# An antibody Fv against the acidic helical face of an acyl carrier protein

The site on this Spirochaetales acyl carrier protein posed a problem of mixed chemistry. Its helices and adjoining loops set aspartates and lysines beside exposed methionine and leucine side chains. A binder had to cover the nonpolar groups while compensating nearby charges for the water they lost. No binding measurements entered this review; all structures and outcomes were predicted.

Target sequence: MSNNEVFEKVKAIIADKLAVDEDSITRDSSFVNDLKADSMDILDLVSGFEEEFDITIPDDKGRAFETVGEAVDYLATLI

Starting Fv: VH: EVQLQQSGPELVQPGASVKISCKTSGYTDTKIAYHWVKQSHGKSLEWIGGINSNSRFTSYKQSFKDKATLTVDKSSSTAYMELNSLTSEDSAVYYCATKGFDYWGQGTLVTVSA VL: DILLTQSPAILSVSPGERVSFSCRASQSINRSLHWFQQRINGSPRLLIEYASTLQSGIPSRFSGSGSGTDFTLTINSVESEDIADYYCQQQSELPLTFGSGTKLEIK

Binder residues are marked HC for the heavy chain or LC for the light chain, and numbering runs sequentially along each chain, not by an antibody scheme.

## CDR-H2 and CDR-L3 around target Ser39 and Met40

There was reason to expect that HC Asn52→Arg made binding weaker than in the starting design. The asparagine, in CDR-H2, lay at the edge of contact with target Lys17, Met40 and Asp44. An arginine might have paired with that aspartate, but the mutant could not be placed reliably, perhaps because the longer side chain lacked room. The starting design remained the running best.

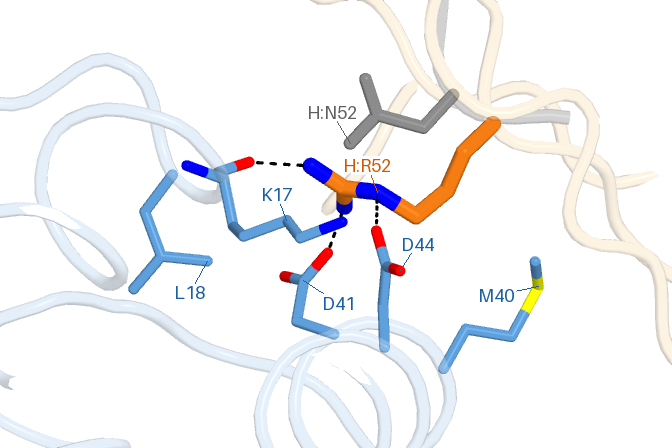
HC Asn52→Arg near target Lys17, Met40 and Asp44, with the old side chain gray, the new one orange and target residues blue. Here and below, any dashes link polar atoms that lie close in one sampled model; the text counts only contacts that most of the models share.

The LC Gln91→Asp mutant's affinity was estimated to be higher than that of the running best. In CDR-L3, the glutamine had hydrogen-bonded to target Ser39 only through its own backbone. Aspartate kept that bond and used its side chain to engage both the hydroxyl and the backbone of the serine. This apparently outweighed the like charge of nearby target Asp38, and the substitution was carried forward.

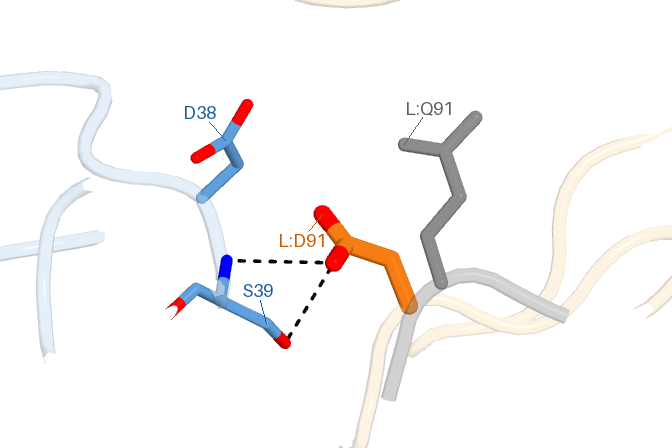
LC Gln91→Asp beside target Asp38 and Ser39.

The form combining HC Ser55→Asn, LC Asp91→Ser and LC Leu94→Pro was predicted to perform far worse than the running best. All the replaced residues had made contacts: HC Ser55 hydrogen-bonded to target Asp44, LC Asp91 to target Ser39, and LC Leu94 rested against target Ser39 and Leu43. No dependable complex emerged, and the loss could not be assigned to any one substitution.

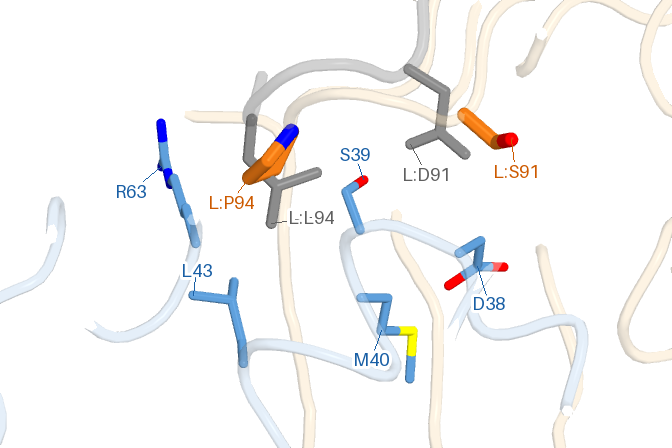
LC Asp91→Ser and LC Leu94→Pro with target Asp38, Ser39, Met40 and Leu43.

With HC Gly50→Phe, predicted affinity was greatly diminished versus the running best. This CDR-H2 glycine had only grazed target Met40, and the mutant had no convincing bound arrangement. The absence of a side chain may have left space for the methionine that a phenyl ring would fill.

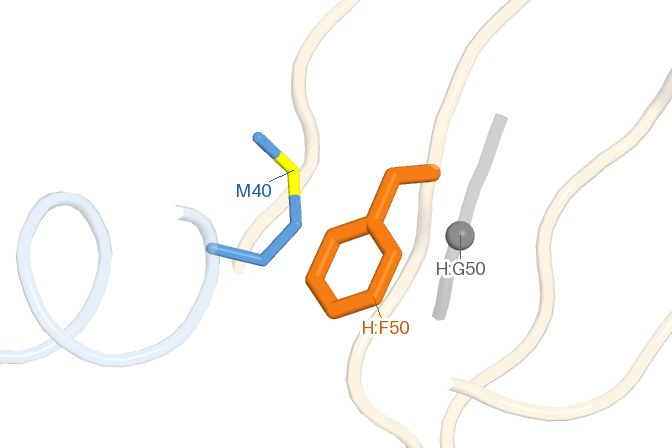
HC Gly50→Phe next to target Met40.

The binder with LC Leu94→Met was modelled as a hit comparable to the running best. Methionine preserved the leucine's packing against target Ser39 and Leu43 and also reached target Met40, but the side-chain hydrogen bond between LC Asp91 and target Ser39 disappeared. Gain and loss may have cancelled, and leucine stayed.

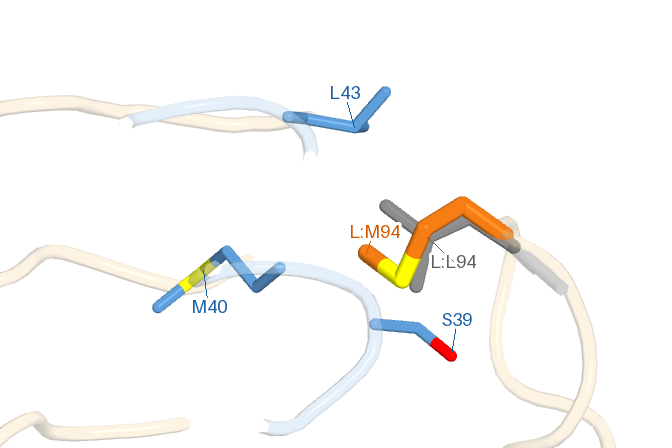
LC Leu94→Met with target Ser39, Met40 and Leu43.

Together, HC Gly50→Asp, HC Asn52→Phe and HC Ser55→His were expected to make binding much weaker. In the running best, HC Asn52 hydrogen-bonded to the backbone of target Lys17 and HC Ser55 to target Asp44, while HC Gly50 bordered target Met40. The mutant found no reliable fit. Crowding and lost hydrogen bonds were both plausible causes, since every substitution added bulk to CDR-H2.

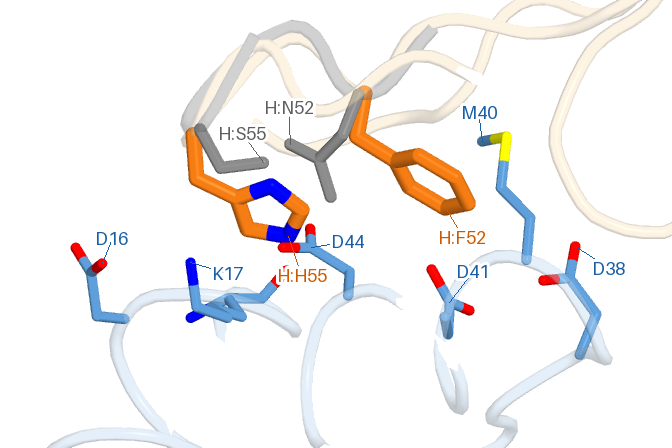
HC Asn52→Phe and HC Ser55→His, laid onto the earlier design's pose, near target Asp16, Lys17, Met40 and Asp44.

## The heavy-chain surface facing target Asp38, Met40 and Asp41

The HC His35→Ile mutant's affinity was estimated to be lower than that of the running best. The CDR-H1 histidine had lightly touched target Asp38 and Met40, whereas isoleucine made no lasting contact. Hydrogen bonds were lost from HC Asn54 and HC Lys99 to the backbones of target Asp16 and Lys36, respectively, and between the side chains of LC Asp91 and target Ser39. New ones joined HC Asn52 to target Asp44 and the LC Asp91 backbone to that of target Ser39. The histidine therefore seemed to influence how the wider interface sat.

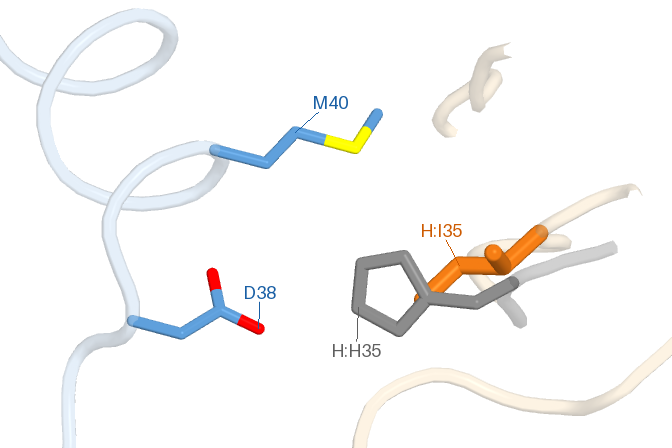
HC His35→Ile with target Asp38 and Met40.

Against the target, the HC Gly50→Val form was computed to perform far worse than the running best. The glycine's faint contact with target Met40 gave way to a complex too uncertain to interpret. Valine is much smaller than phenylalanine, so the result suggested that even modest bulk was too much here, or that the backbone needed glycine's flexibility.

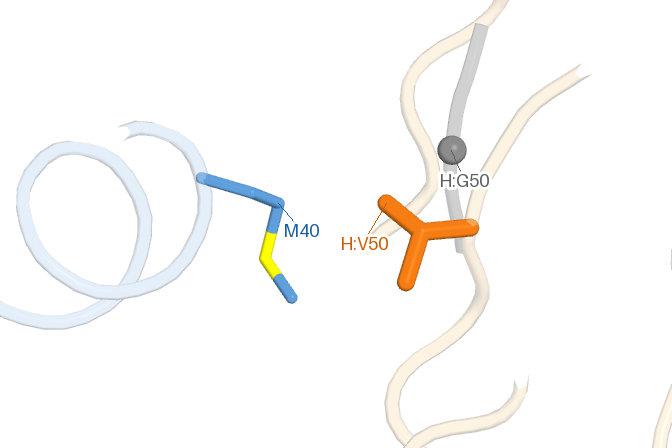
HC Gly50→Val next to target Met40.

With HC His35→Asn, LC Tyr50→Ser and LC Asp91→Pro, predicted affinity fell below that of the running best. Neither HC Asn35 nor LC Ser50 held a steady contact, so the CDR-L2 tyrosine's packing against target Val32 was gone. The proline still bonded to target Ser39 through its backbone but had no carboxylate to offer, and HC Lys99 lost its bond to the backbone of target Lys36. Any of these losses could have contributed.

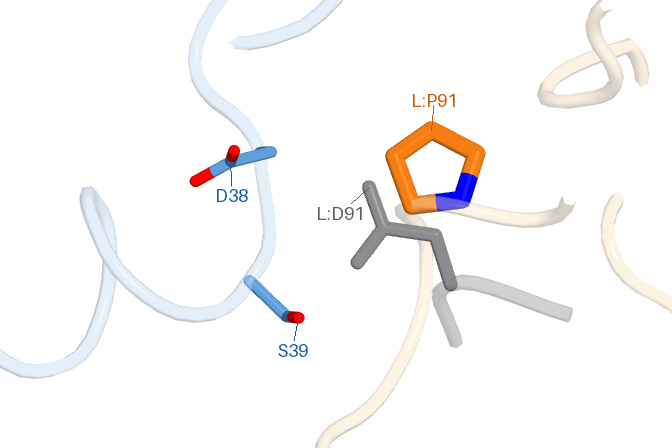
LC Asp91→Pro beside target Asp38 and Ser39.

The binder with HC Lys99→Ile was predicted to be a far weaker hit than the running best. From CDR-H3, the lysine had formed a salt bridge with target Asp41, hydrogen-bonded to the backbone of target Lys36 and lain against target Asp38. Isoleucine could supply neither the charge nor the side-chain hydrogen bond, which probably explained why no credible complex was found.

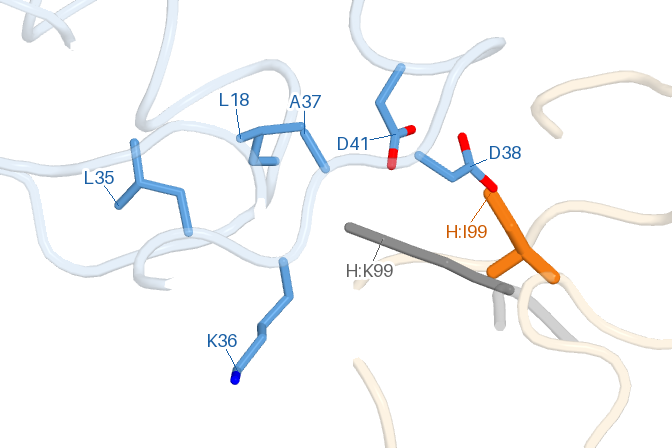
HC Lys99→Ile among target Lys36, Ala37, Asp38 and Asp41.

There was reason to expect that HC Thr30→Pro, HC Gly50→Asn and HC Gly100→Tyr together made binding much weaker. HC Thr30 had made no consistent contact, while HC Gly50 and HC Gly100 had skimmed target Met40 and Asp38, respectively. The mutant's placement was unresolved. Earlier single substitutions made HC position 50 a likely contributor, but the other changes were not tested alone.

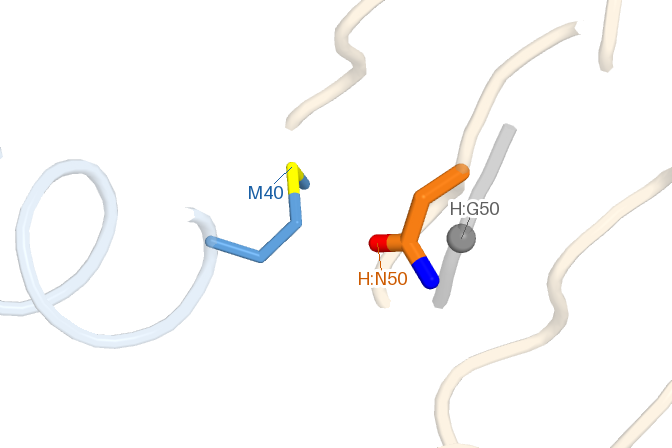
HC Gly50→Asn next to target Met40.

## CDR-L3, the CDR-H1 edge and the patch around target Leu43

The LC Leu96→Met mutant's affinity was estimated to exceed that of the running best, which until then carried only LC Gln91→Asp. Leucine had made no stable contact, whereas methionine just reached target Asp38 and Ser39. LC Asp91 meanwhile lost the bond from its backbone to that serine. The flexible, unbranched chain may have fitted better, though such light contacts did not fully explain the gain. The substitution was kept.

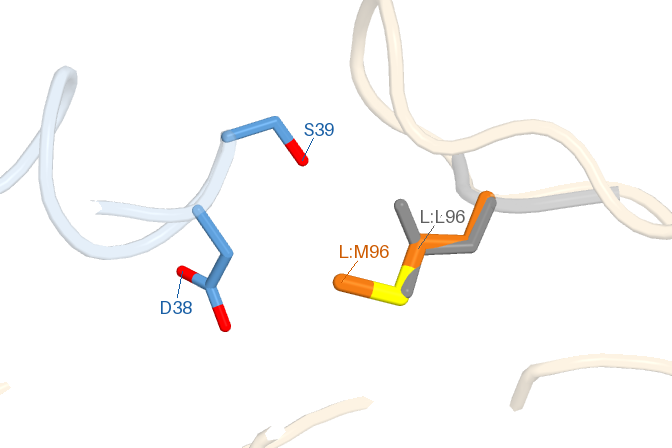
LC Leu96→Met with target Asp38 and Ser39.

The HC Asp29→Phe form was predicted to perform on a par with the running best. Neither side chain at this CDR-H1 position engaged the target steadily, consistent with so large a chemical change mattering so little. The running best was unchanged.

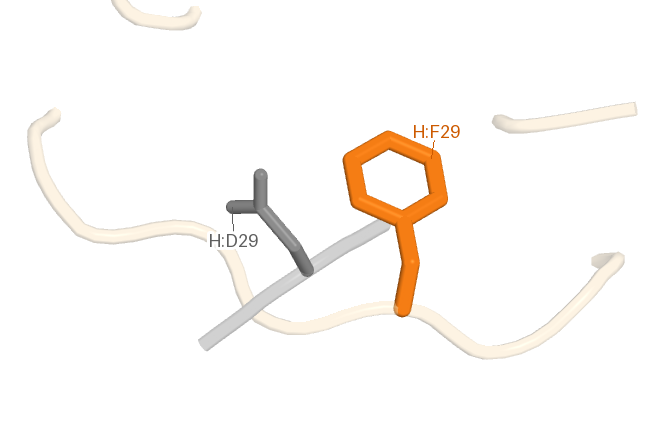
HC Asp29→Phe, with no target residue close enough to be drawn.

With HC Phe57→Glu, computed affinity was sharply diminished versus the running best. The CDR-H2 ring had covered target Met40, Leu43 and Asp44. Glutamate gained a salt bridge to target Lys17 but gave up that packing and put negative charge near target Asp44, which lost its bond to HC Ser55. LC Asp91 also traded side-chain bonds to target Ser39 for backbone ones, and LC Tyr50 met target Lys36. The new ion pair appeared to be a poor exchange for nonpolar cover.

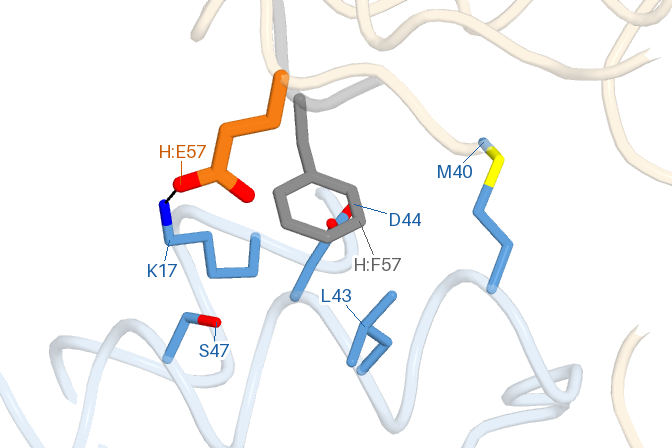
HC Phe57→Glu with target Lys17, Met40, Leu43 and Asp44.

The binder with LC Leu94→Thr was modelled as a stronger hit than the running best. Leucine had by then packed against target Ser39, Met40 and Leu43, and threonine retained only the serine and leucine contacts. A smaller, partly polar group may have suited this boundary, but no new contact accounted for the gain. Threonine was carried forward.

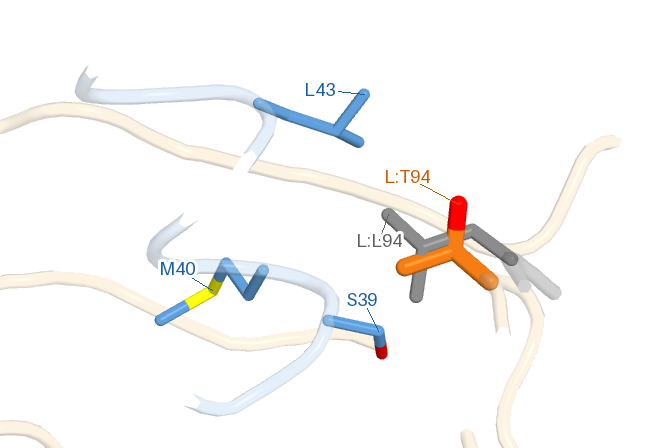
LC Leu94→Thr with target Ser39, Met40 and Leu43.

Combining HC Asp29→Phe, LC Ser92→Ala and LC Glu93→Arg was expected to make binding stronger. HC position 29 lost a glancing contact with target Ala19, and LC position 92 still only brushed target Ser39. Where the glutamate had scarcely reached target Ser39 and Arg63, LC Arg93 packed against that arginine despite their like charges, as flat guanidinium groups sometimes do.

Elsewhere, LC Tyr50 shifted from target Val32 to Lys36, and HC His35 lost a hydrogen bond to target Asp38. LC Asp91 gained backbone bonds to target Ser39 while its side chain released the serine's backbone. The gain could not be credited to any one substitution, and all three were kept.

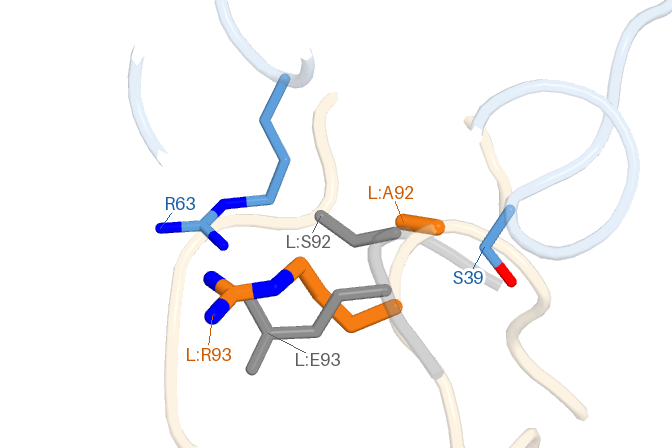
LC Glu93→Arg and LC Ser92→Ala with target Ser39 and Arg63.

The affinity of the mutant with HC Phe57→Leu, HC Ser59→Arg and LC Ala92→Phe was estimated to be far lower than that of the running best. HC Arg59 kept the serine's contact with target Met40, added packing and a backbone-directed hydrogen bond at target Leu43, bonded to target Ser47 and formed a salt bridge with target Asp44. However, HC Leu57 packed only against that aspartate, and HC Ser55 lost its bond to it. LC Phe92 remained marginal to target Ser39, while LC Tyr50 regained target Val32. Losing the ring at HC position 57 may have outweighed the additions, although this mutant did not isolate it.

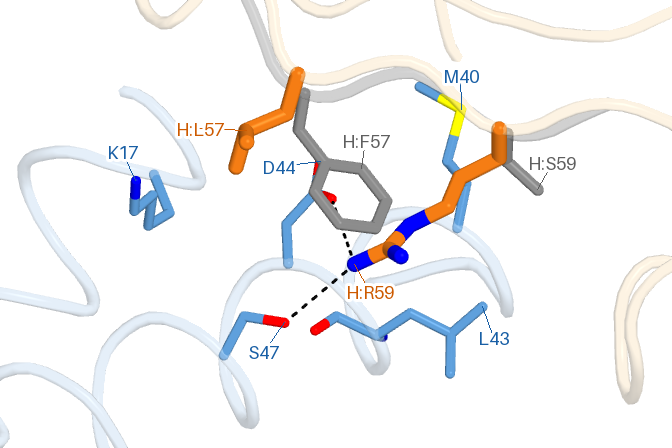
HC Ser59→Arg and HC Phe57→Leu with target Met40, Leu43, Asp44 and Ser47.

## The interface as a whole

The best design carried HC Asp29→Phe together with LC Gln91→Asp, Ser92→Ala, Glu93→Arg, Leu94→Thr and Leu96→Met. It was predicted to bind far better than the starting Fv, and its interface was modelled with confidence.

Final Fv: VH: EVQLQQSGPELVQPGASVKISCKTSGYTFTKIAYHWVKQSHGKSLEWIGGINSNSRFTSYKQSFKDKATLTVDKSSSTAYMELNSLTSEDSAVYYCATKGFDYWGQGTLVTVSA VL: DILLTQSPAILSVSPGERVSFSCRASQSINRSLHWFQQRINGSPRLLIEYASTLQSGIPSRFSGSGSGTDFTLTINSVESEDIADYYCQQDARTPMTFGSGTKLEIK

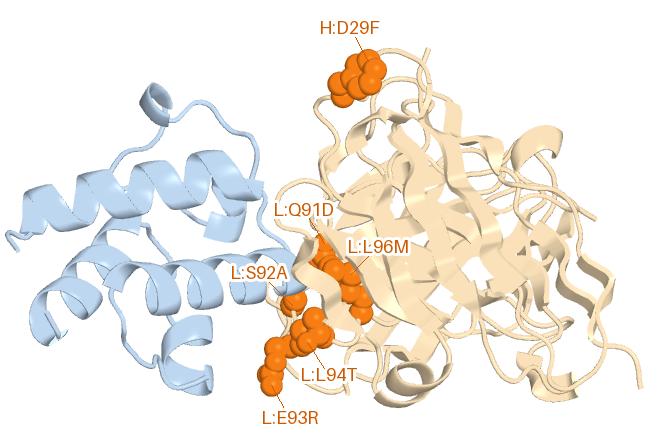
The whole final complex, with the target pale blue, the binder pale orange and side chains that differ from the start as orange spheres.

The predictions favored preserving the heavy-chain contacts. These were a lysine at HC 99 for target Asp41 and the Lys36 backbone, an aromatic ring at HC 57 over target Met40 and Leu43, and glycine at HC 50 with histidine at HC 35 beside that methionine. Small hydrogen-bonding residues at HC 52 and HC 55 served target Asp44, the former also reaching the backbone of target Lys17.

The room for predicted improvement lay in CDR-L3, around target Asp38, Ser39 and Leu43. Aspartate was favored at LC 91, although its hydrogen bonds varied between models and ran through its backbone in the final one. Compact threonine suited LC 94 and flexible methionine suited LC 96. LC Ala92, LC Arg93 and HC Phe29 were supported only as a group.

The predictions argued against adding a side chain at HC 50, placing arginine at HC 52, making HC 99 nonpolar or giving up the ring at HC 57. Charge alone was a poor guide: favored designs tolerated like charges close together, while mutants that gained salt bridges but lost the aromatic cover over target Met40 and Leu43 were predicted to bind far more weakly.